Designing a nanobody against an archaeal UspA domain-containing protein

The target is a UspA domain-containing protein from Archaea: MPEIKKILVALDGSAQSFKSLQEAIYLARQCGATITGLCVLPLYTISLGKFTTSLRNQSMKEAKKFMAKAKVLSAQNGIVFNEKIVVSNHTSKISEYASDKKFDLIVMGSRGMNPLKELFLGSVANYTVHKSAIPVLVVK

The starting nanobody, numbered sequentially rather than by an antibody scheme, is: QVQLQESGGGLVQAGGSLRLSCAVSGIIDGHIIMYWYRQAPGKQRELVAIILFFGRTAYADSAKGRFTISRDNTKNTVYLQMDNLKPEDTAVYYCNAQIGDRNYWGQGTQVTVSS

Predicted structure:
Amino acid sequence: MPEIKKILVALDGSAQSFKSLQEAIYLARQCGATITGLCVLPLYTISLGKFTTSLRNQSMKEAKKFMAKAKVLSAQNGIVFNEKIVVSNHTSKISEYASDKKFDLIVMGSRGMNPLKELFLGSVANYTVHKSAIPVLVVK
Amino acid sequence: QVQLQESGGGLVQAGGSLRLSCAVSGIIDGHIIMYWYRQAPGKQRELVAIILFFGRTAYADSAKGRFTISRDNTKNTVYLQMDNLKPEDTAVYYCNAQIGDRNYWGQGTQVTVSS
């Protein structure tokens, strides 16, 4: 059994992703692990015209805001939390980052910002579960 | 292959409402961002509304307060609710899906607003 010392939590600001962070905090306490929160922002491939700066700034501001909240929550439970915000359109980004940075566990919600009541697993979580070489914990 | 089909257009009196639908079919292997565009005769295609990856929305000034973009992931469908329609909203409305680095366009649906 590999020792769990580095946990990657996928965060998108949704209640589901914060529920997954709460579970990751519990596990980090048991394992003596640190947490890195990973937020993946999209790269727009079509012209946004006058929306460009506003949407980029809004997206980054929102990400930094929920990452700050995640850091406070982790610290209140004695857990070191590192923030990482990346830009990518690839569903593989979570599993690639975890592998490249030698994480021991990926924790994520079953669905993102637009939860589907009748879907068991959103597309990003489904991809990560099927393609990750690192264990994935999906929090429902 | 990914295909988009708009529906819900038609003829409506000024002040009326329409709800447009954009159904996405095919294998969706990535994050999806949905856009609504419109093109009036003799004019360039213009962006109307966006629903972002996080579910956040943005609107052109001409649409703010009157139009609402929404998404139903159980049906892979995005909607544009258009209220208080004006004759200047008359156009062909197109949806666009960005999946990864690719953009896919529908064929459009005609909206005609009479005075």
């Amino acid at each position: 059994m590999p020792e769990i010392k580095k946990i990657l939590v996928a965060l998108d600001g949704s209640a589901q992703s914060f529920k997954s962070l709460q579970e990751a905090i519990y596990l980090a306490r048991q394992c003596g692990a640190t947490i890195t929160g990973l937020c993946v922002l999209p790269l727009y491939t079509i012209s946004l015209g006058k929306f460009t700066t506003s949407l980029r700034n809004q997206s980054m501001k929102e990400a930094k805001k929920f990452m700050a909240k995640a850091k406070v929550l982790s610290a209140q439970n004695g857990i070191v939390f590192n923030e990482k915000i990346v830009v990518s359109n690839h569903t593989s980004k979570i599993s690639e980052y975890a592998s490249d940075k030698k994480f021991d566990l990926i924790v994520m919600g079953s669905r993102g910002m637009n939860p589907l009541k009748e879907l068991f697993l959103g597309s990003v979580a489904n991809y990560t579960v099927h393609k990750s070489a690192i264990p994935v914990l999906v929090v429902k | 292959q990914v295909q988009l089909q708009e529906s819900g257009g038609g003829l409506v009196q000024a002040g009326g409402s329409l709800r447009l639908s954009c159904a996405v079919s095919g294998i969706i292997d990535g994050h999806i961002i949905m856009y609504w565009y419109r093109q009036a005769p003799g004019k360039q295609r213009e962006l109307v509304a966006i629903i972002l990856f996080f579910g956040r929305t943005a609107y052109a000034d001409s649409a703010k307060g009157r139009f609402t973009i929404s998404r139903d992931n159980t049906k892979n469908t995005v909607y544009l609710q258009m209220d208080n329609l004006k004759p200047e909203d008359t156009a062909v409305y197109y949806c666009n899906a960005q999946i990864g680095d690719r953009n896919y366009w529908g064929q459009g649906t005609q909206v005609t607003v009479s005075s």

Every structure and binding outcome described here is a computational prediction, not a measurement.

Problem. Consider G30→Q in the binder's CDR1 loop together with F54→L in CDR2. Does the pair raise, lower, or preserve predicted binding?

Solution. It raises it. The starting design cannot be placed reliably on the target, whereas this one settles with Q30 against target T91 and L54 against target M113. Glutamine offers a side chain where glycine has none, and leucine is a reasonable nonpolar partner for methionine, but neither change can be credited alone. Both carry forward in the incumbent, the best design so far.

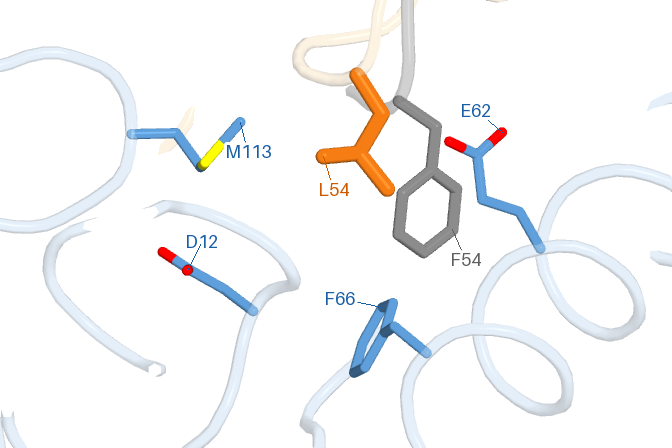
F54→L near target D12, E62, F66 and M113, with the old binder laid onto the new pose, the old side chain gray, the new one orange and target residues blue. The close-ups each come from a single predicted structure, whose polar contacts are dashed; the text goes by what most predictions agree on, which may be fewer bonds.

Problem. It is a basic question, but what does I33→V in CDR1 do to predicted affinity?

Solution. It reduces it. Binder I33 rests against P42 and Y44 in a target loop, and with valine the binder's placement becomes uncertain. Valine is only one carbon smaller, which suggests that this position needs isoleucine's full reach to meet those rings. I33 stays.

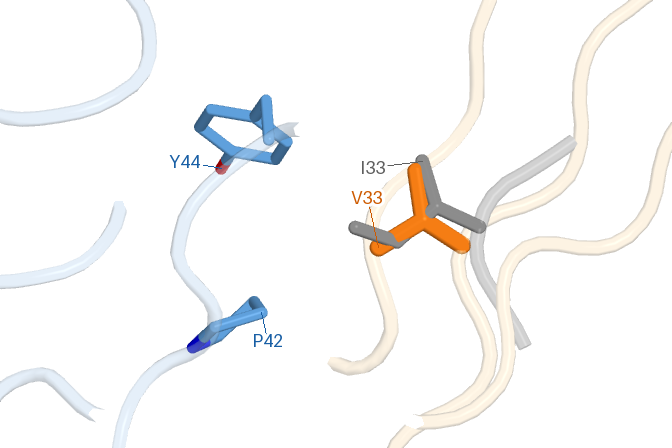
I33→V beside target P42 and Y44.

Problem. What's the predicted binding verdict on L52→F in CDR2?

Solution. Unfavorable: weaker binding is expected. Binder L52 lies against target Y44 and the helix residue L55, while the phenylalanine variant finds no dependable arrangement. Both side chains are nonpolar, so the likely trouble is the size and rigidity of the ring. The incumbent is unchanged.

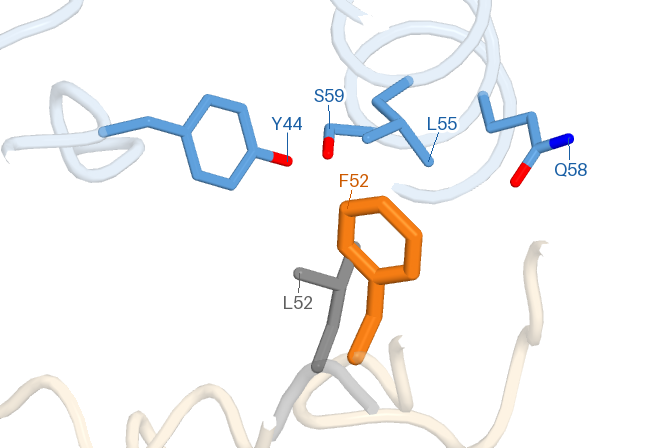
L52→F among target Y44, L55, Q58 and S59.

Problem. Say whether Q98→Y in CDR3 raises predicted binding.

Solution. It doesn't; it lowers it sharply. Binder Q98 hydrogen-bonds to the backbone of target L43 and T45 while nestling against Y44 and T45. With tyrosine, no convincing complex emerges. A glutamine amide can both donate and accept hydrogen bonds along an exposed backbone, and a bulky phenol probably cannot reproduce that geometry. Q98 is retained.

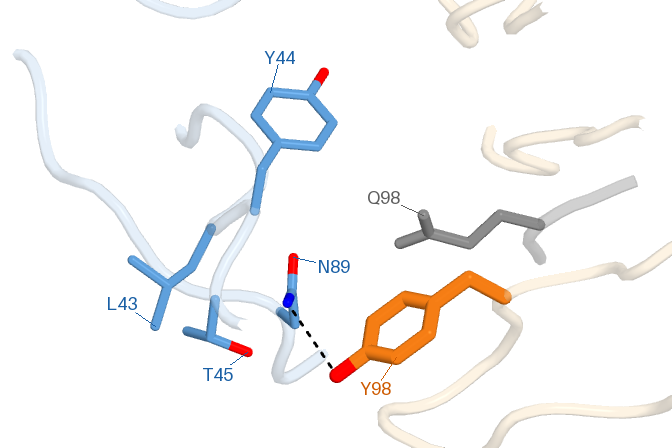
Q98→Y with target L43, Y44, T45 and N89.

Problem. True or false: the CDR2 variant T57→A would outperform the incumbent in predicted binding.

Solution. False, the two roughly tie. Binder T57 only grazes target Q58, and alanine has no consistent partner. Elsewhere, binder L54 trades target M113 for F66, while binder Q30 and L47 lose touch with target T91 and L48, respectively. These shifts have little net effect, and position 57 appears peripheral. The incumbent keeps threonine.

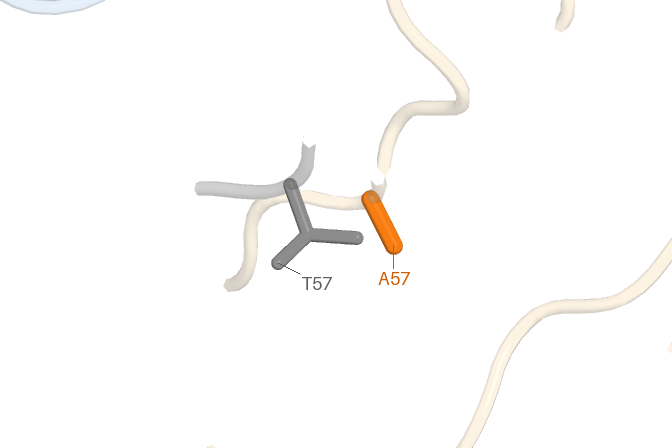
T57→A, with no target residue close enough to be drawn.

Problem. Consider R56→I in CDR2. Does it raise, lower, or preserve modelled binding?

Solution. It raises it. Binder R56 lies along target Q58 and E62 and forms a salt bridge with E62. Isoleucine gives up the bridge but still touches both residues and adds target S59. Binder H31 also gains a hydrogen bond to target D12, although binder Y35, L47 and L54 lose their respective contacts with target I46, L48 and M113.

An exposed salt bridge often earns little, because water already satisfies both charges. A compact side chain may simply fit this helix better, or the benefit may come from the adjustments elsewhere. I56 joins the incumbent.

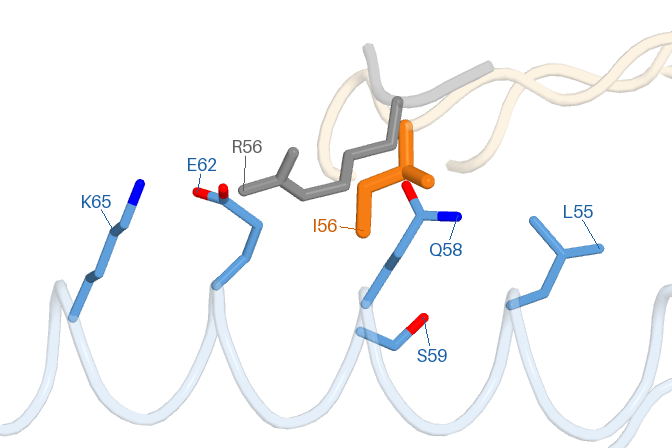
R56→I alongside target L55, Q58, S59, E62 and K65.

Problem. What do I56→Y in CDR2 and D101→S in CDR3 together do to predicted affinity?

Solution. They reduce it. Tyrosine stays against target Q58 and E62 and hydrogen-bonds to E62, but no longer meets S59. Binder D101 hydrogen-bonds to target N89, whereas the shorter serine merely brushes N89 and T45. Either loss could matter, and this round cannot separate them. Neither change is kept.

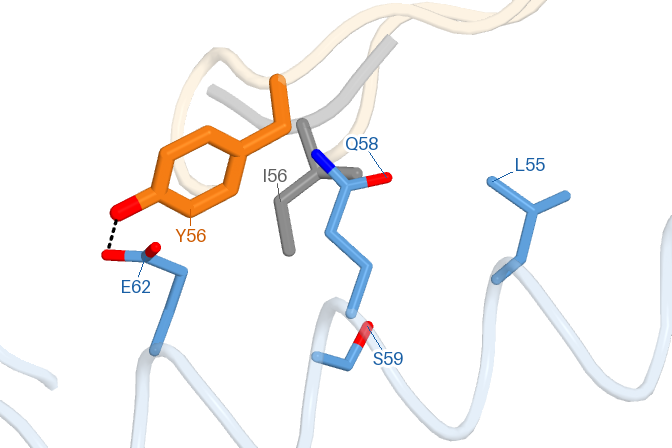
I56→Y near target L55, Q58, S59 and E62.

Problem. What's the predicted binding verdict on L54→F in CDR2 combined with D101→S in CDR3?

Solution. Indifferent: no real change. In the incumbent, L54 touches target S59, while the restored phenylalanine spreads across target L41, S59, E62, F66 and M113. Serine again forfeits the hydrogen bond to target N89. Broader packing may offset that loss, or both changes may matter little. The incumbent keeps L54 and D101.

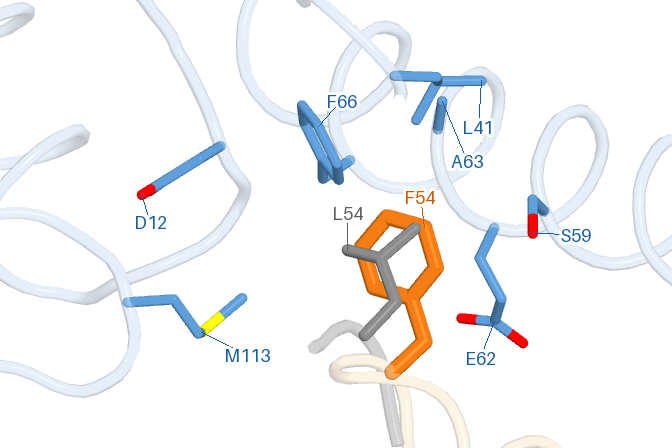
L54→F amid target L41, S59, E62, F66 and M113.

Problem. Say whether I33→V in CDR1 plus I50→D in CDR2 raises predicted binding.

Solution. It doesn't; it lowers it greatly, and the binder can no longer be positioned with confidence. In the incumbent, I33 meets target P42 and Y44, and I50 meets target L48 and L55. Pressing a charged aspartate against leucines would strip away its water without supplying a polar partner. That plausibly adds to the harm seen with I33→V alone, although that round used an earlier incumbent. Both isoleucines stay.

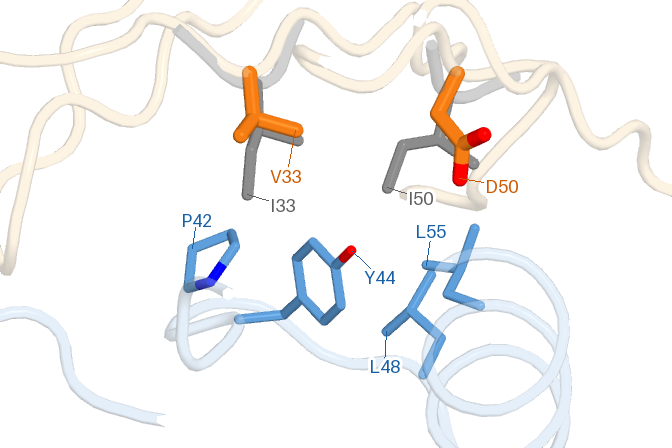
I33→V and I50→D with target P42, Y44, L48 and L55.

Problem. True or false: a variant with I28→M and I32→Q, both in CDR1, would outperform the incumbent in predicted binding.

Solution. False, they come out about level. Position 28 exchanges a glancing contact with target L116 for one with R111, and position 32 loses its faint touch on target N114. Binder I27 and Q30 pick up target G122 and R111, respectively, while binder F53 leaves target P42. Both changed positions seem to lie at the rim, where side-chain identity counts for less. Neither change carries forward.

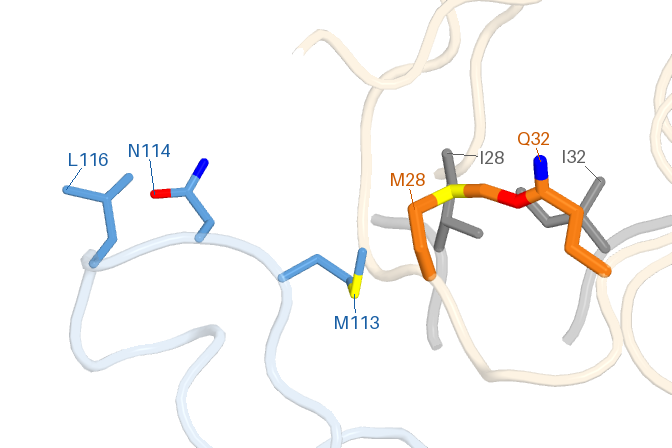
I28→M and I32→Q near target M113, N114 and L116.

Problem. Consider I27→L in CDR1. Does it raise, lower, or preserve computed binding?

Solution. It preserves it. Binder I27 has no lasting contact with the target, while leucine reaches target L116 and L119. The new contacts do not explain the flat result, though a mobile loop might offer little reward for touching it. The incumbent keeps I27.

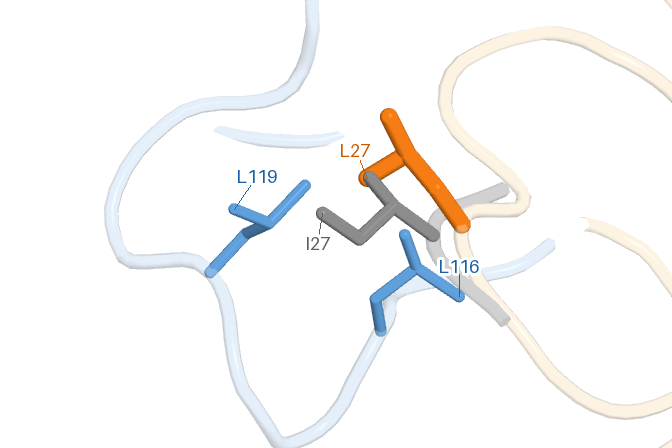
I27→L beside target L116 and L119.

Problem. Put simply, what does L52→N in CDR2 do to predicted affinity?

Solution. It raises it greatly. Where leucine leans on target Y44 and L55, asparagine hydrogen-bonds to target Y44 and S59. The gain comes even though binder I56 loses contact with target S59 and E62.

Tyrosine and serine both carry hydroxyl groups, so a site that accommodates leucine can still have polar needs. Asparagine is close to leucine in shape and seems to meet those needs, linking the target's loop and helix. This reading also fits the setback with phenylalanine, which adds bulk without such bonds. N52 enters the incumbent.

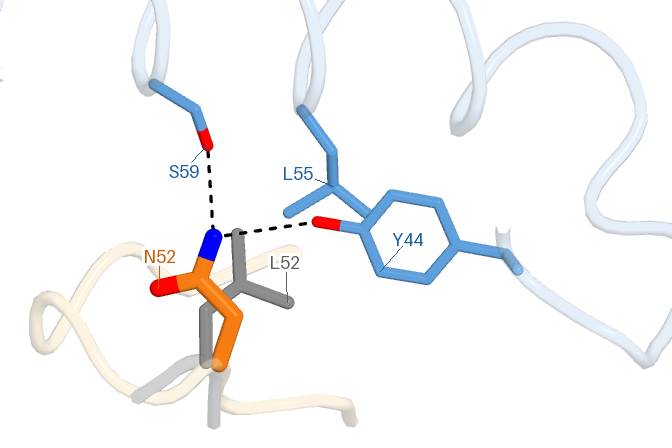
L52→N with target Y44, L55 and S59.

Problem. What's the predicted binding verdict on N52→P in CDR2?

Solution. Unfavorable: much weaker binding is expected. Proline still touches target Y44, but its side chain cannot make the hydrogen bonds to Y44 and S59. Its ring also constrains the backbone and might distort CDR2. The result supports the inference that polar bonding matters here, and N52 stays.

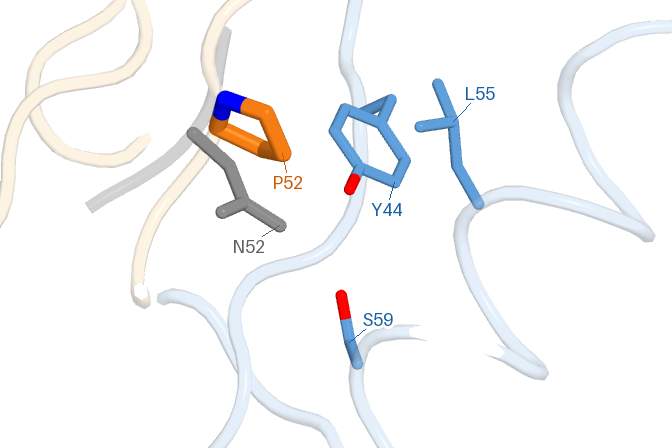
N52→P with target Y44, L55 and S59.

Problem. Say whether I33→K in CDR1 raises modelled binding.

Solution. It doesn't; it lowers it. Lysine maintains contact with target P42 and Y44 and adds a hydrogen bond to the backbone of target L43, but the binder shifts. Binder D29 loses its backbone pairing with target S123, which binder I27 now touches, and binder H31 loses both its hydrogen bond and its packing with target D12. The local gain appears to cost more elsewhere in CDR1, so I33 remains.

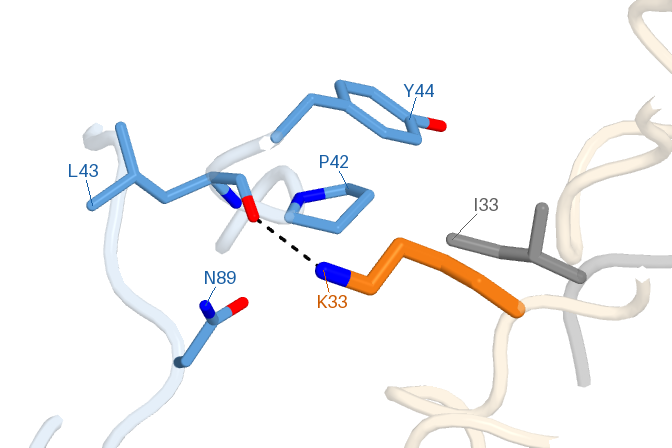
I33→K near target P42, L43, Y44 and N89.

Problem. True or false: a variant with I28→Y in CDR1 and A58→M in CDR2 would outperform the incumbent in predicted binding.

Solution. False, the two essentially tie. Binder I28 skims target R111, N114 and K117, while tyrosine settles against N114. Binder A58 touches target F51 and L55, while methionine lies along S54, L55 and Q58. Meanwhile, binder D29 loses its hydrogen bonds to target S123, and binder L47 parts from target F51. The larger side chains seem to redistribute contacts without net benefit, and neither is adopted.

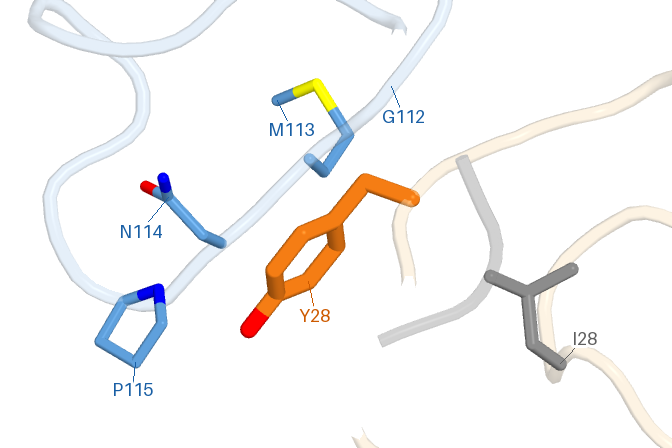
I28→Y beside target G112, M113, N114 and P115.

The best design overall carries G30→Q, L52→N, F54→L and R56→I. It has a confidently modelled interface and is predicted to bind far better than the start. Its sequence is: QVQLQESGGGLVQAGGSLRLSCAVSGIIDQHIIMYWYRQAPGKQRELVAIINFLGITAYADSAKGRFTISRDNTKNTVYLQMDNLKPEDTAVYYCNAQIGDRNYWGQGTQVTVSS

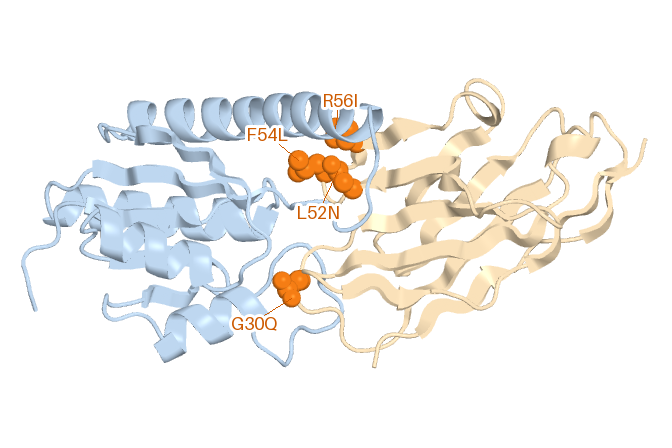
The whole final complex, with the target pale blue, the binder pale orange and the side chains that differ from the start as orange spheres.

What does this target want from a binder? The predictions favor well-placed amides around the target loop from P42 to T45. Asparagine at binder position 52 links target Y44 to S59, and glutamine at 98 bonds to the backbone of target L43 and T45. Around these, they favor closely fitted nonpolar side chains: isoleucine at 33 against target P42 and Y44, isoleucine rather than arginine at 56 beside target Q58, and probably isoleucine at 50 against target L48 and L55.

The modelled interface also includes hydrogen bonds from binder D29, H31, D101 and N103 to target S123, D12, N89 and T45, respectively. In the binder's framework, Y37 and L47 rest against target I46 and F51, and D61 forms a salt bridge with target K50. None of these positions is tested alone, so their individual worth is uncertain.

The predictions argue against aromatic bulk at binder positions 52 and 98, proline at 52, a shorter or positively charged side chain at 33, and probably a negative charge at 50. The changes tried at 27, 28, 32, 57 and 58 make little computed difference. Extra contact alone is a poor guide here, and the predictions favor side chains that match both the space and the polarity of their site while leaving the binder's other hydrogen bonds intact.